# Reading an antibody interface with GrlR

The surface this binder covers is a patch of loops and adjoining strands on GrlR, a negative regulator of type III secretion from Halomonas. The binder is an antibody Fv with a heavy chain (HC) and a light chain (LC). All structures and binding effects here are computed, not measured.

Target sequence: MDNGLYAVHFRAAGDEGTGVVAISDGSVNGGDRSHYYQGKLEQNGQETRATLAVSQYNPAYDSIFGSAGNFEVEVSGPSSEKGFELTGSIKGNPSQKVNISGHYLKPLV

Starting binder: VH: QVQLVQSGGEVKKPGASVKVSCKASGYTSDNSITSWVRQAPGQGLEWMGWIFIAHGLTKYAQKVQGRVSMTIDTHTSTANMELRSLRSDDTAVYYCAKYIQTPSSPGEGFVIAVWGQGTTVTVSS VL: DVVMTQSPLSLPVTLGQPASISCRSSQSLRSSRSLRRFSWFQQRPGQSPRRLIYKVSTRDSGVPDRFSGSGSGTDFTLKISRVEAEDVGVYYCMQDKDGVMTFGGGTKVEIK

Folding the sequences together gives this model.
């Protein structure tokens, strides 16, 4: 997976939303209008595993993962140099499923 | 388990300021919102604003924007609301309410909601 | 701001009978993922308000199951399946779309 800025699309519990992340050497940092994300990617071939910490900075708006406040997600799935399709759940709440897709936008500066 | 104790009632003249405090005890968390709501005599509830503890972000109701300040002292777990340039129609009971996310229910939002006992502010000349 | 209109303003009820309170918002609470930003509060005589229901239909801890909430969009309902004497008080709906909290005007429930 190339280092760069990625557009991400999240789907959870009948909600969906978008954000932007910077991916650099397996580190993920990004956010949206109400939450920011920090995490790590581990790649094994065309399979990617990720753990993301999601923190609310503005309580005026719901999370794109549902009305969640602060939480972690654990996701895995296929990836390429320019994109990924990951599925998983909120850590500690496996009934709350999440789907995360991403596509490459631009290189980092 | 969470309790909010507010400062005592006050009588003020028009043009003065008032500061109402709200001390939390029991379970506390920085991932929480303290909201301030007032109730004029015989009237309903009117929201004044909130402060998000973890990041210090505030939002104020338009009616009081420019006259109100909300702060938190995390050492003492005490939220403060200051209302300046008081008018007779600011006479009300002022409530603090705290909304808390707990780590035991990730993804459930603010599952604890607790209200203080209220603080009567009377503005009369 | 979103205006919340409650109906009825006064609700005399017979003990043991059901009660229903309506709340209508001036804007839809479905857009911008705002469906979950709707709550019901109870204020008993001489007491502070307390939250009964949040996220439209989720009961707060310690709230009896005779209280239920429902609705979507602009129309919301609080139901009490069997009214008890302790249910006397004023009930308020509230929305916090975009972080701006607005309350309905209240519905006074009393035993007739």
């Amino acid at each position: 997976m190339d280092n760069g800025l990625y557009a991400v699309h999240f789907r959870a519990a009948g909600d969906e939303g978008t954000g932007v992340v910077a991916i650099s050497d397996g580190s993920v940092n990004g956010g949206d209008r109400s939450h920011y994300y920090q995490g790590k990617l581990e790649q094994n071939g065309q399979e990617t595993r990720a753990t993301l910490a999601v923190s609310q900075y503005n309580p005026a708006y719901d999370s794109i993962f549902g009305s969640a406040g602060n939480f972690e997600v654990e996701v895995s799935g296929p990836s390429s140099e320019k994109g990924f399709e990951l599925t998983g759940s909120i850590k500690g709440n496996p009934s709350q499923k999440v789907n995360i897709s991403g596509h490459y936008l631009k290189p980092l500066v | 388990q969470v309790q909010l104790v507010q400062s005592g009632g006050e009588v003020k003249k028009p043009g003065a300021s008032v500061k109402v405090s709200c001390k939390a005890s029991g379970y506390t968390s920085d991932n929480s919102i303290t909201s301030w709501v007032r109730q004029a005599p015989g009237q309903g509830l009117e929201w004044m604003g909130w402060i998000f503890i973890a990041h210090g972000l505030t939002k104020y109701a338009q009616k009081v924007q420019g006259r109100v300040s909300m702060t938190i002292d995390t050492h003492t777990s005490t939220a403060n609301m200051e209302l300046r340039s008081l008018r007779s129609d600011d006479t009300a009971v002022y409530y603090c309410a705290k909304y808390i996310q707990t780590p035991s229910s990730p993804g459930e939002g603010f599952v604890i909601a607790v209200w203080g006992q209220g603080t009567t502010v009377t503005v009369s000349s | 701001d979103v205006v919340m209109t409650q109906s009825p303003l006064s609700l005399p009820v017979t003990l043991g009978q059901p009660a229903s309170i309506s709340c209508r918002s001036s804007q839809s609470l479905r857009s911008s993922r705002s469906l979950r930003r709707f709550s019901w509060f109870q204020q008993r005589p001489g007491q502070s308000p307390r939250r009964l229901i949040y996220k439209v239909s989720t009961r707060d801890s310690g709230v009896p199951d005779r209280f239920s909430g429902s609705g979507s969009g602009t129309d919301f309902t609080l139901k009490i399946s069997r009214v008890e004497a302790e249910d006397v008080g004023v009930y308020y709906c509230m929305q916090d779309k975009d972080g701006v909290m607005t309350f309905g005007g209240g519905t006074k429930v009393e035993i007739k």

Numbering runs sequentially along each chain, without an antibody numbering scheme. Each candidate is built on and compared with the working design, the best so far. Only improvements are carried forward.

## 1. LC D98E

Is LC D98E affinity-enhancing, affinity-reducing or affinity-neutral? It is predicted to be affinity-neutral. Glutamate keeps the negative charge and, despite its extra carbon, rests against target Y61 as aspartate does.

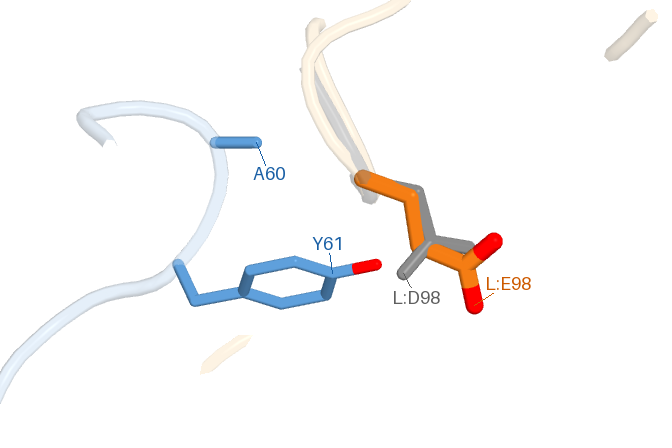
LC D98E beside target A60 and Y61, with the old side chain gray, the new one orange and target residues blue. Each close-up shows one of several predicted models, with close polar atoms joined by dashes; the text follows the consensus of the predictions, so the two can differ.

## 2. LC K55L

Is LC K55L harmful or helpful? Neither, according to the prediction. Lysine only grazes target S67, and leucine makes no lasting contact. LC R37 also stops leaning on target Y61, at no apparent cost.

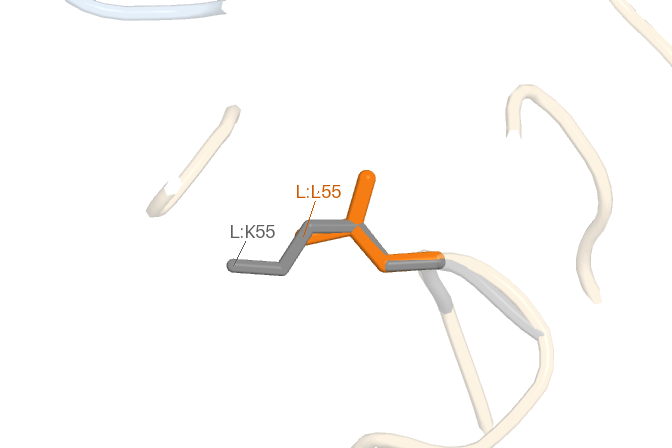
LC K55L, with the old binder laid onto the new pose and no target residue near enough to draw.

## 3. HC H55S

Does HC H55S loosen the binder's hold? No, the modelled hold becomes firmer, and the mutation is kept. Histidine lies against target Y36 and Y57 and hydrogen-bonds to the backbone of target Q56. Serine still touches target Y57 and bonds to that residue's backbone instead, while HC N31 gains a hydrogen bond to target N70. A small hydroxyl side chain may fit this stretch of backbone better than a ring.

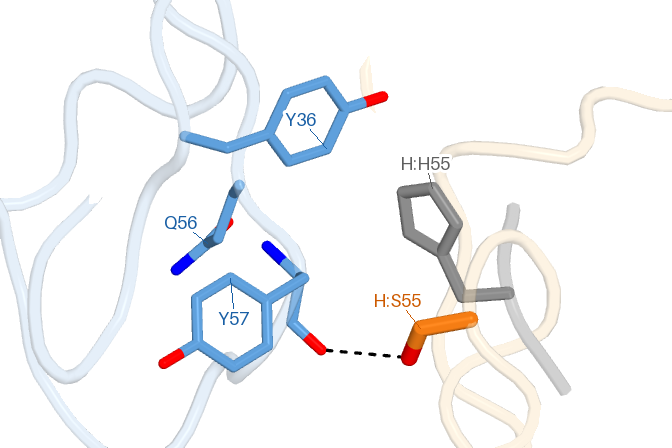
HC H55S with target Y36, Q56 and Y57.

## 4. HC F52M/LC R37Y

True or false: HC F52M/LC R37Y outperforms the working design? False, it is predicted to bind far worse. HC F52 covers target Q56, Y57 and P59. LC R37 hydrogen-bonds to the backbone of target P59 and A60 and forms a salt bridge with target D62. The candidate cannot be placed reliably, so its contacts are unknown. Losing the aromatic ring, the positive charge or both could be responsible.

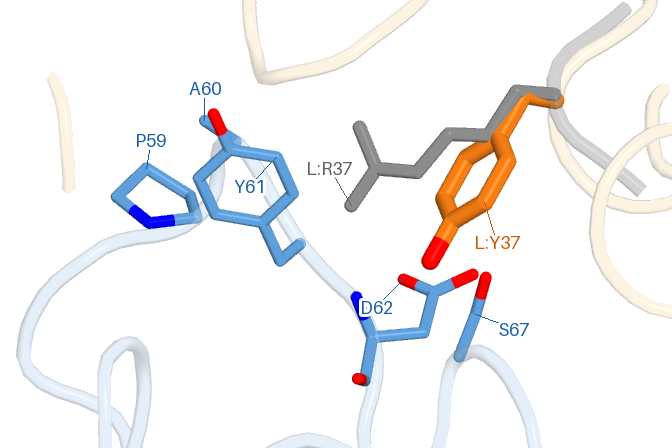
LC R37Y laid onto the earlier pose, with target P59, A60, Y61, D62 and S67.

## 5. HC G107A/LC D98Y

How would HC G107A/LC D98Y change the interaction? It is expected to change little. HC position 107 merely brushes the target around S67 either way, and LC Y98 keeps the contact with target Y61, suggesting that this contact needs no charge. The HC N31 hydrogen bond disappears.

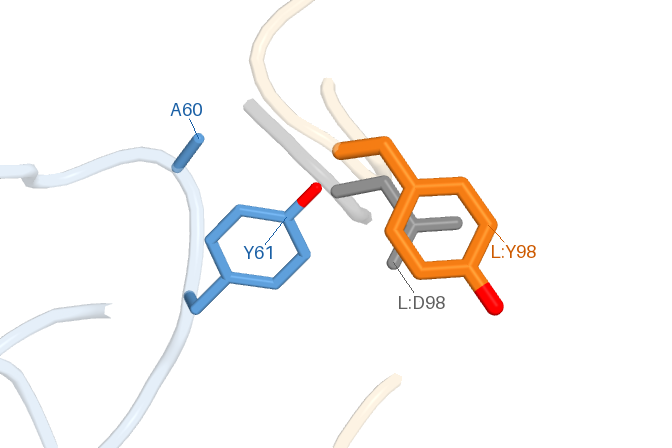
LC D98Y with target A60 and Y61.

## 6. LC R33Q

Does LC R33Q count as enhancing, reducing or neutral for affinity? The computed effect is neutral. Glutamine removes a positive charge near the target's own R33, retains hydrogen bonding to the backbone of target D62, and touches target I64 as well as S63. HC N31 loses its hydrogen bond, however, and the changes may offset each other.

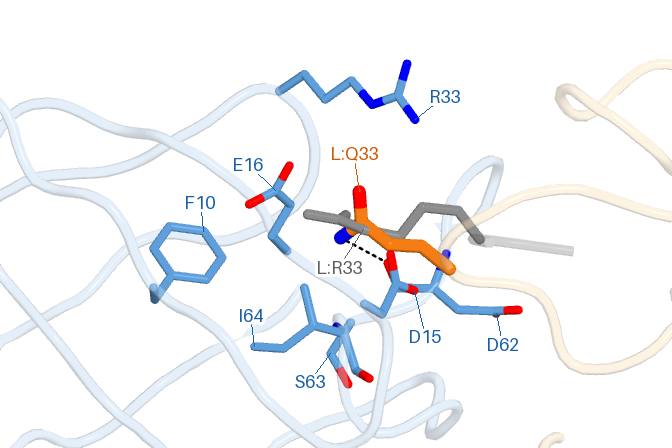
LC R33Q amid target residues including R33, D62, S63 and I64.

## 7. HC S55A/LC D98N

Does HC S55A/LC D98N help or harm? It harms predicted binding. HC A55 still touches target Y57 but has no hydroxyl to bond with its backbone, while LC N98 keeps the contact with target Y61. The missing hydrogen bond is a plausible cause, though neither mutation is tested alone.

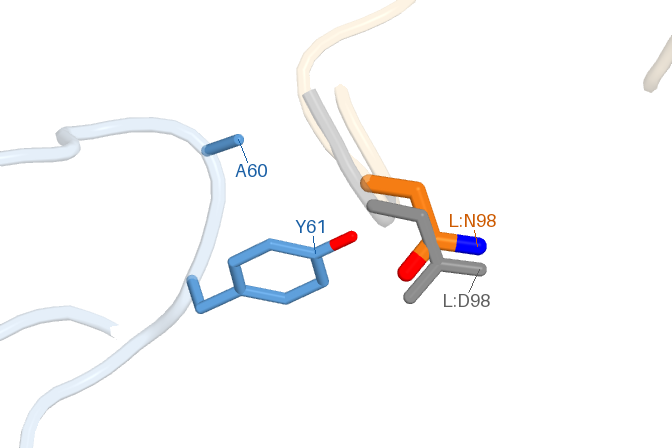
LC D98N with target A60 and Y61.

## 8. LC D98I/LC G99S

Does LC D98I/LC G99S reduce the hold on the target? Yes, the modelled hold is greatly reduced. Isoleucine gives up the contact with target Y61, serine skims target A60 as glycine does, and the HC N31 hydrogen bond is lost. A branched side chain or the loss of a flexible glycine might distort this CDR-L3 loop, but the two effects cannot be separated.

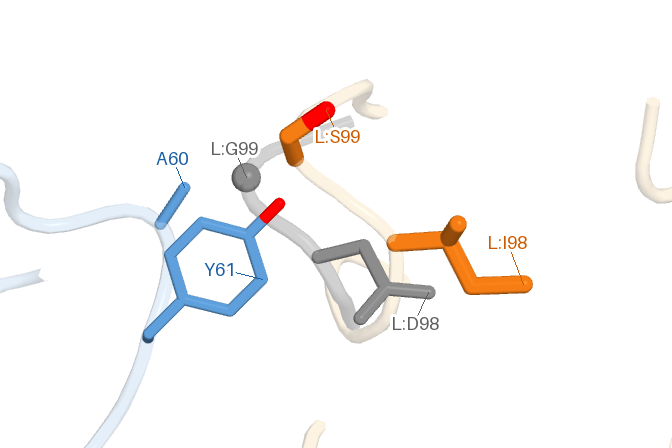
LC D98I/LC G99S with target A60 and Y61.

## 9. HC P106L/LC D98E

True or false: HC P106L/LC D98E beats the working design? True, it is predicted to bind better, and both mutations are kept. Proline in CDR-H3 hardly reaches target N93, whereas leucine settles against target A68. HC F110 gains contact with target P59, LC E98 stays on target Y61, and HC N31 loses its hydrogen bond. Since LC D98E alone is neutral in the starting design, the gain probably comes from leucine and the added nonpolar packing.

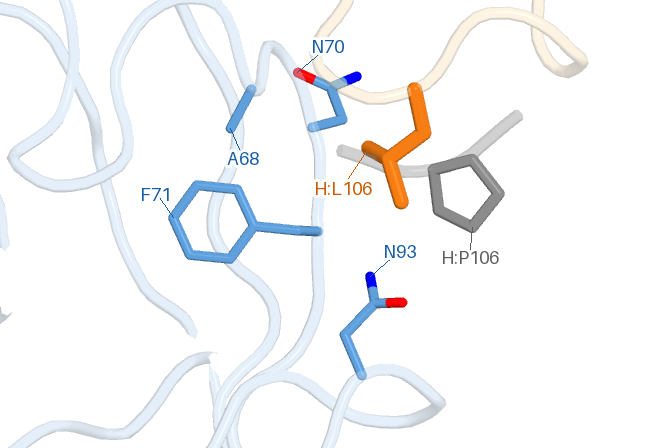
HC P106L with target A68, N70, F71 and N93.

## 10. HC E108R/LC G99D

What would HC E108R/LC G99D do to the interaction? It is expected to weaken it severely. HC E108 and LC G99 only graze target S67 and A60, respectively, and the candidate has no dependable pose, so contacts do not explain the drop. The charge reversal or the replacement of glycine could unsettle a loop.

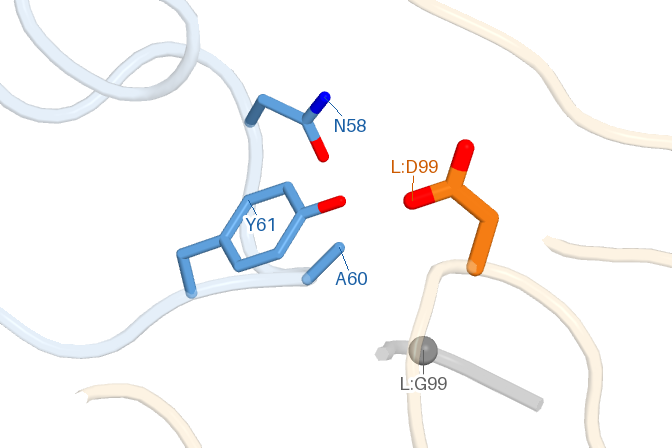
LC G99D with target N58, A60 and Y61.

## 11. HC S55I/LC L35H

Which category fits HC S55I/LC L35H: enhancing, reducing or neutral? It is computed to be strongly affinity-reducing. HC I55 touches target Y57 without serine's hydrogen bond, and LC H35 loses leucine's contact with target D62. Either loss may matter, and a new hydrogen bond from LC S32 to target D15 does not compensate.

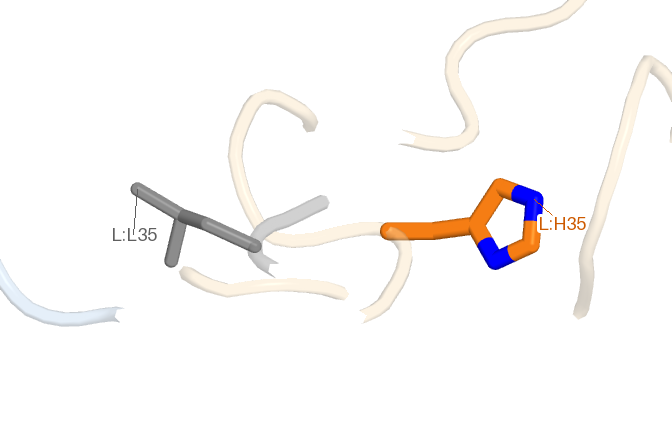
LC L35H, with the old binder laid onto the new pose and no target residue near enough to draw.

## 12. HC L57V

Is HC L57V helpful or harmful? Harmful, the prediction suggests. The shorter valine meets target Y57 instead of N58. HC W50 gains contact with target A60, but LC R33 and LC L35 lose their packing along target D62 to I64. Leucine's reach may help seat both chains.

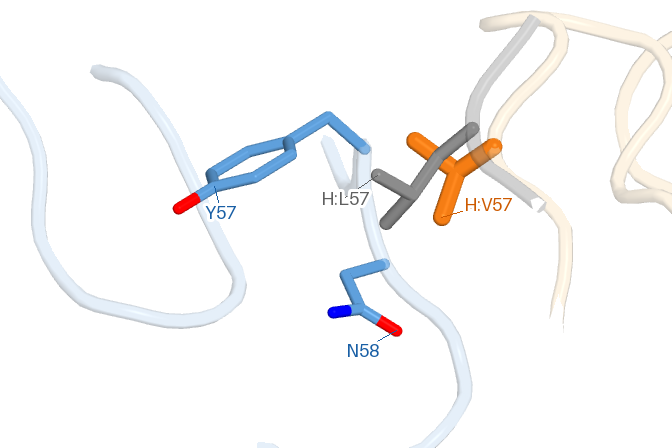
HC L57V with target Y57 and N58.

## 13. HC I53R/LC S34H

Does HC I53R/LC S34H weaken the binder's grip? No, the predicted grip is firmer, and both mutations are kept. Neither position makes lasting contact with the target before or after. HC N31 regains its bond to target N70 and LC R33 leaves target S63, but these shifts do not clearly explain the gain, which may be indirect.

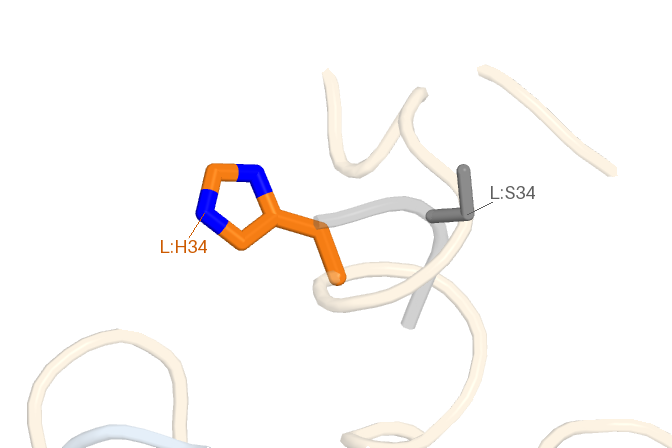
LC S34H, with the old binder laid onto the new pose and no target residue near enough to draw.

## 14. HC L57S/LC R37V

True or false: HC L57S/LC R37V binds better than the working design? False, it is predicted to fall far behind. No reliable pose emerges. Serine lacks the bulk that leucine sets against target N58, and valine cannot reproduce arginine's hydrogen bonds or its salt bridge to target D62. Either could account for the result.

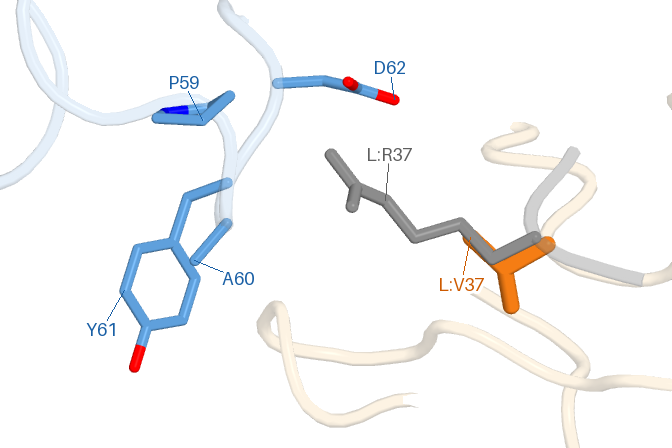
LC R37V laid onto the earlier pose, with target P59, A60, Y61 and D62.

## What this target asks of a binder

The best design is candidate 13, carrying HC I53R/H55S/P106L and LC S34H/D98E. It is predicted to bind far better than the start, with moderate confidence in its modelled interface.

Final binder: VH: QVQLVQSGGEVKKPGASVKVSCKASGYTSDNSITSWVRQAPGQGLEWMGWIFRASGLTKYAQKVQGRVSMTIDTHTSTANMELRSLRSDDTAVYYCAKYIQTPSSLGEGFVIAVWGQGTTVTVSS VL: DVVMTQSPLSLPVTLGQPASISCRSSQSLRSSRHLRRFSWFQQRPGQSPRRLIYKVSTRDSGVPDRFSGSGSGTDFTLKISRVEAEDVGVYYCMQDKEGVMTFGGGTKVEIK

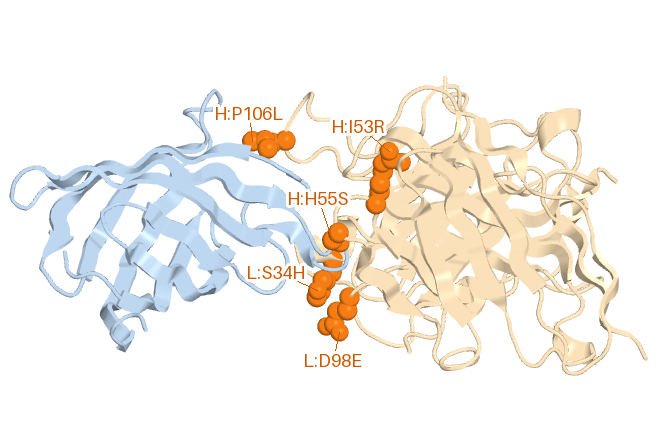
The final complex, with the target pale blue, the binder pale orange and side chains that differ from the start as orange spheres.

The predictions favor a binder that surrounds target P59 with nonpolar side chains, here HC I33, W50, F52 and F110. Nearby, they favor a small hydrogen-bonding residue at HC 55, leucine at HC 57, and arginine at LC 37 to engage the target backbone and D62. They also favor leucine at HC 106, which in the final design lies against target A68, F71 and I90.

At LC 98, aspartate, glutamate and tyrosine all reach target Y61 and appear acceptable. The predictions argue against shortening HC L57. They also disfavor removing the HC S55 hydroxyl or replacing LC R37 or LC G99, although those warnings rest on paired mutations.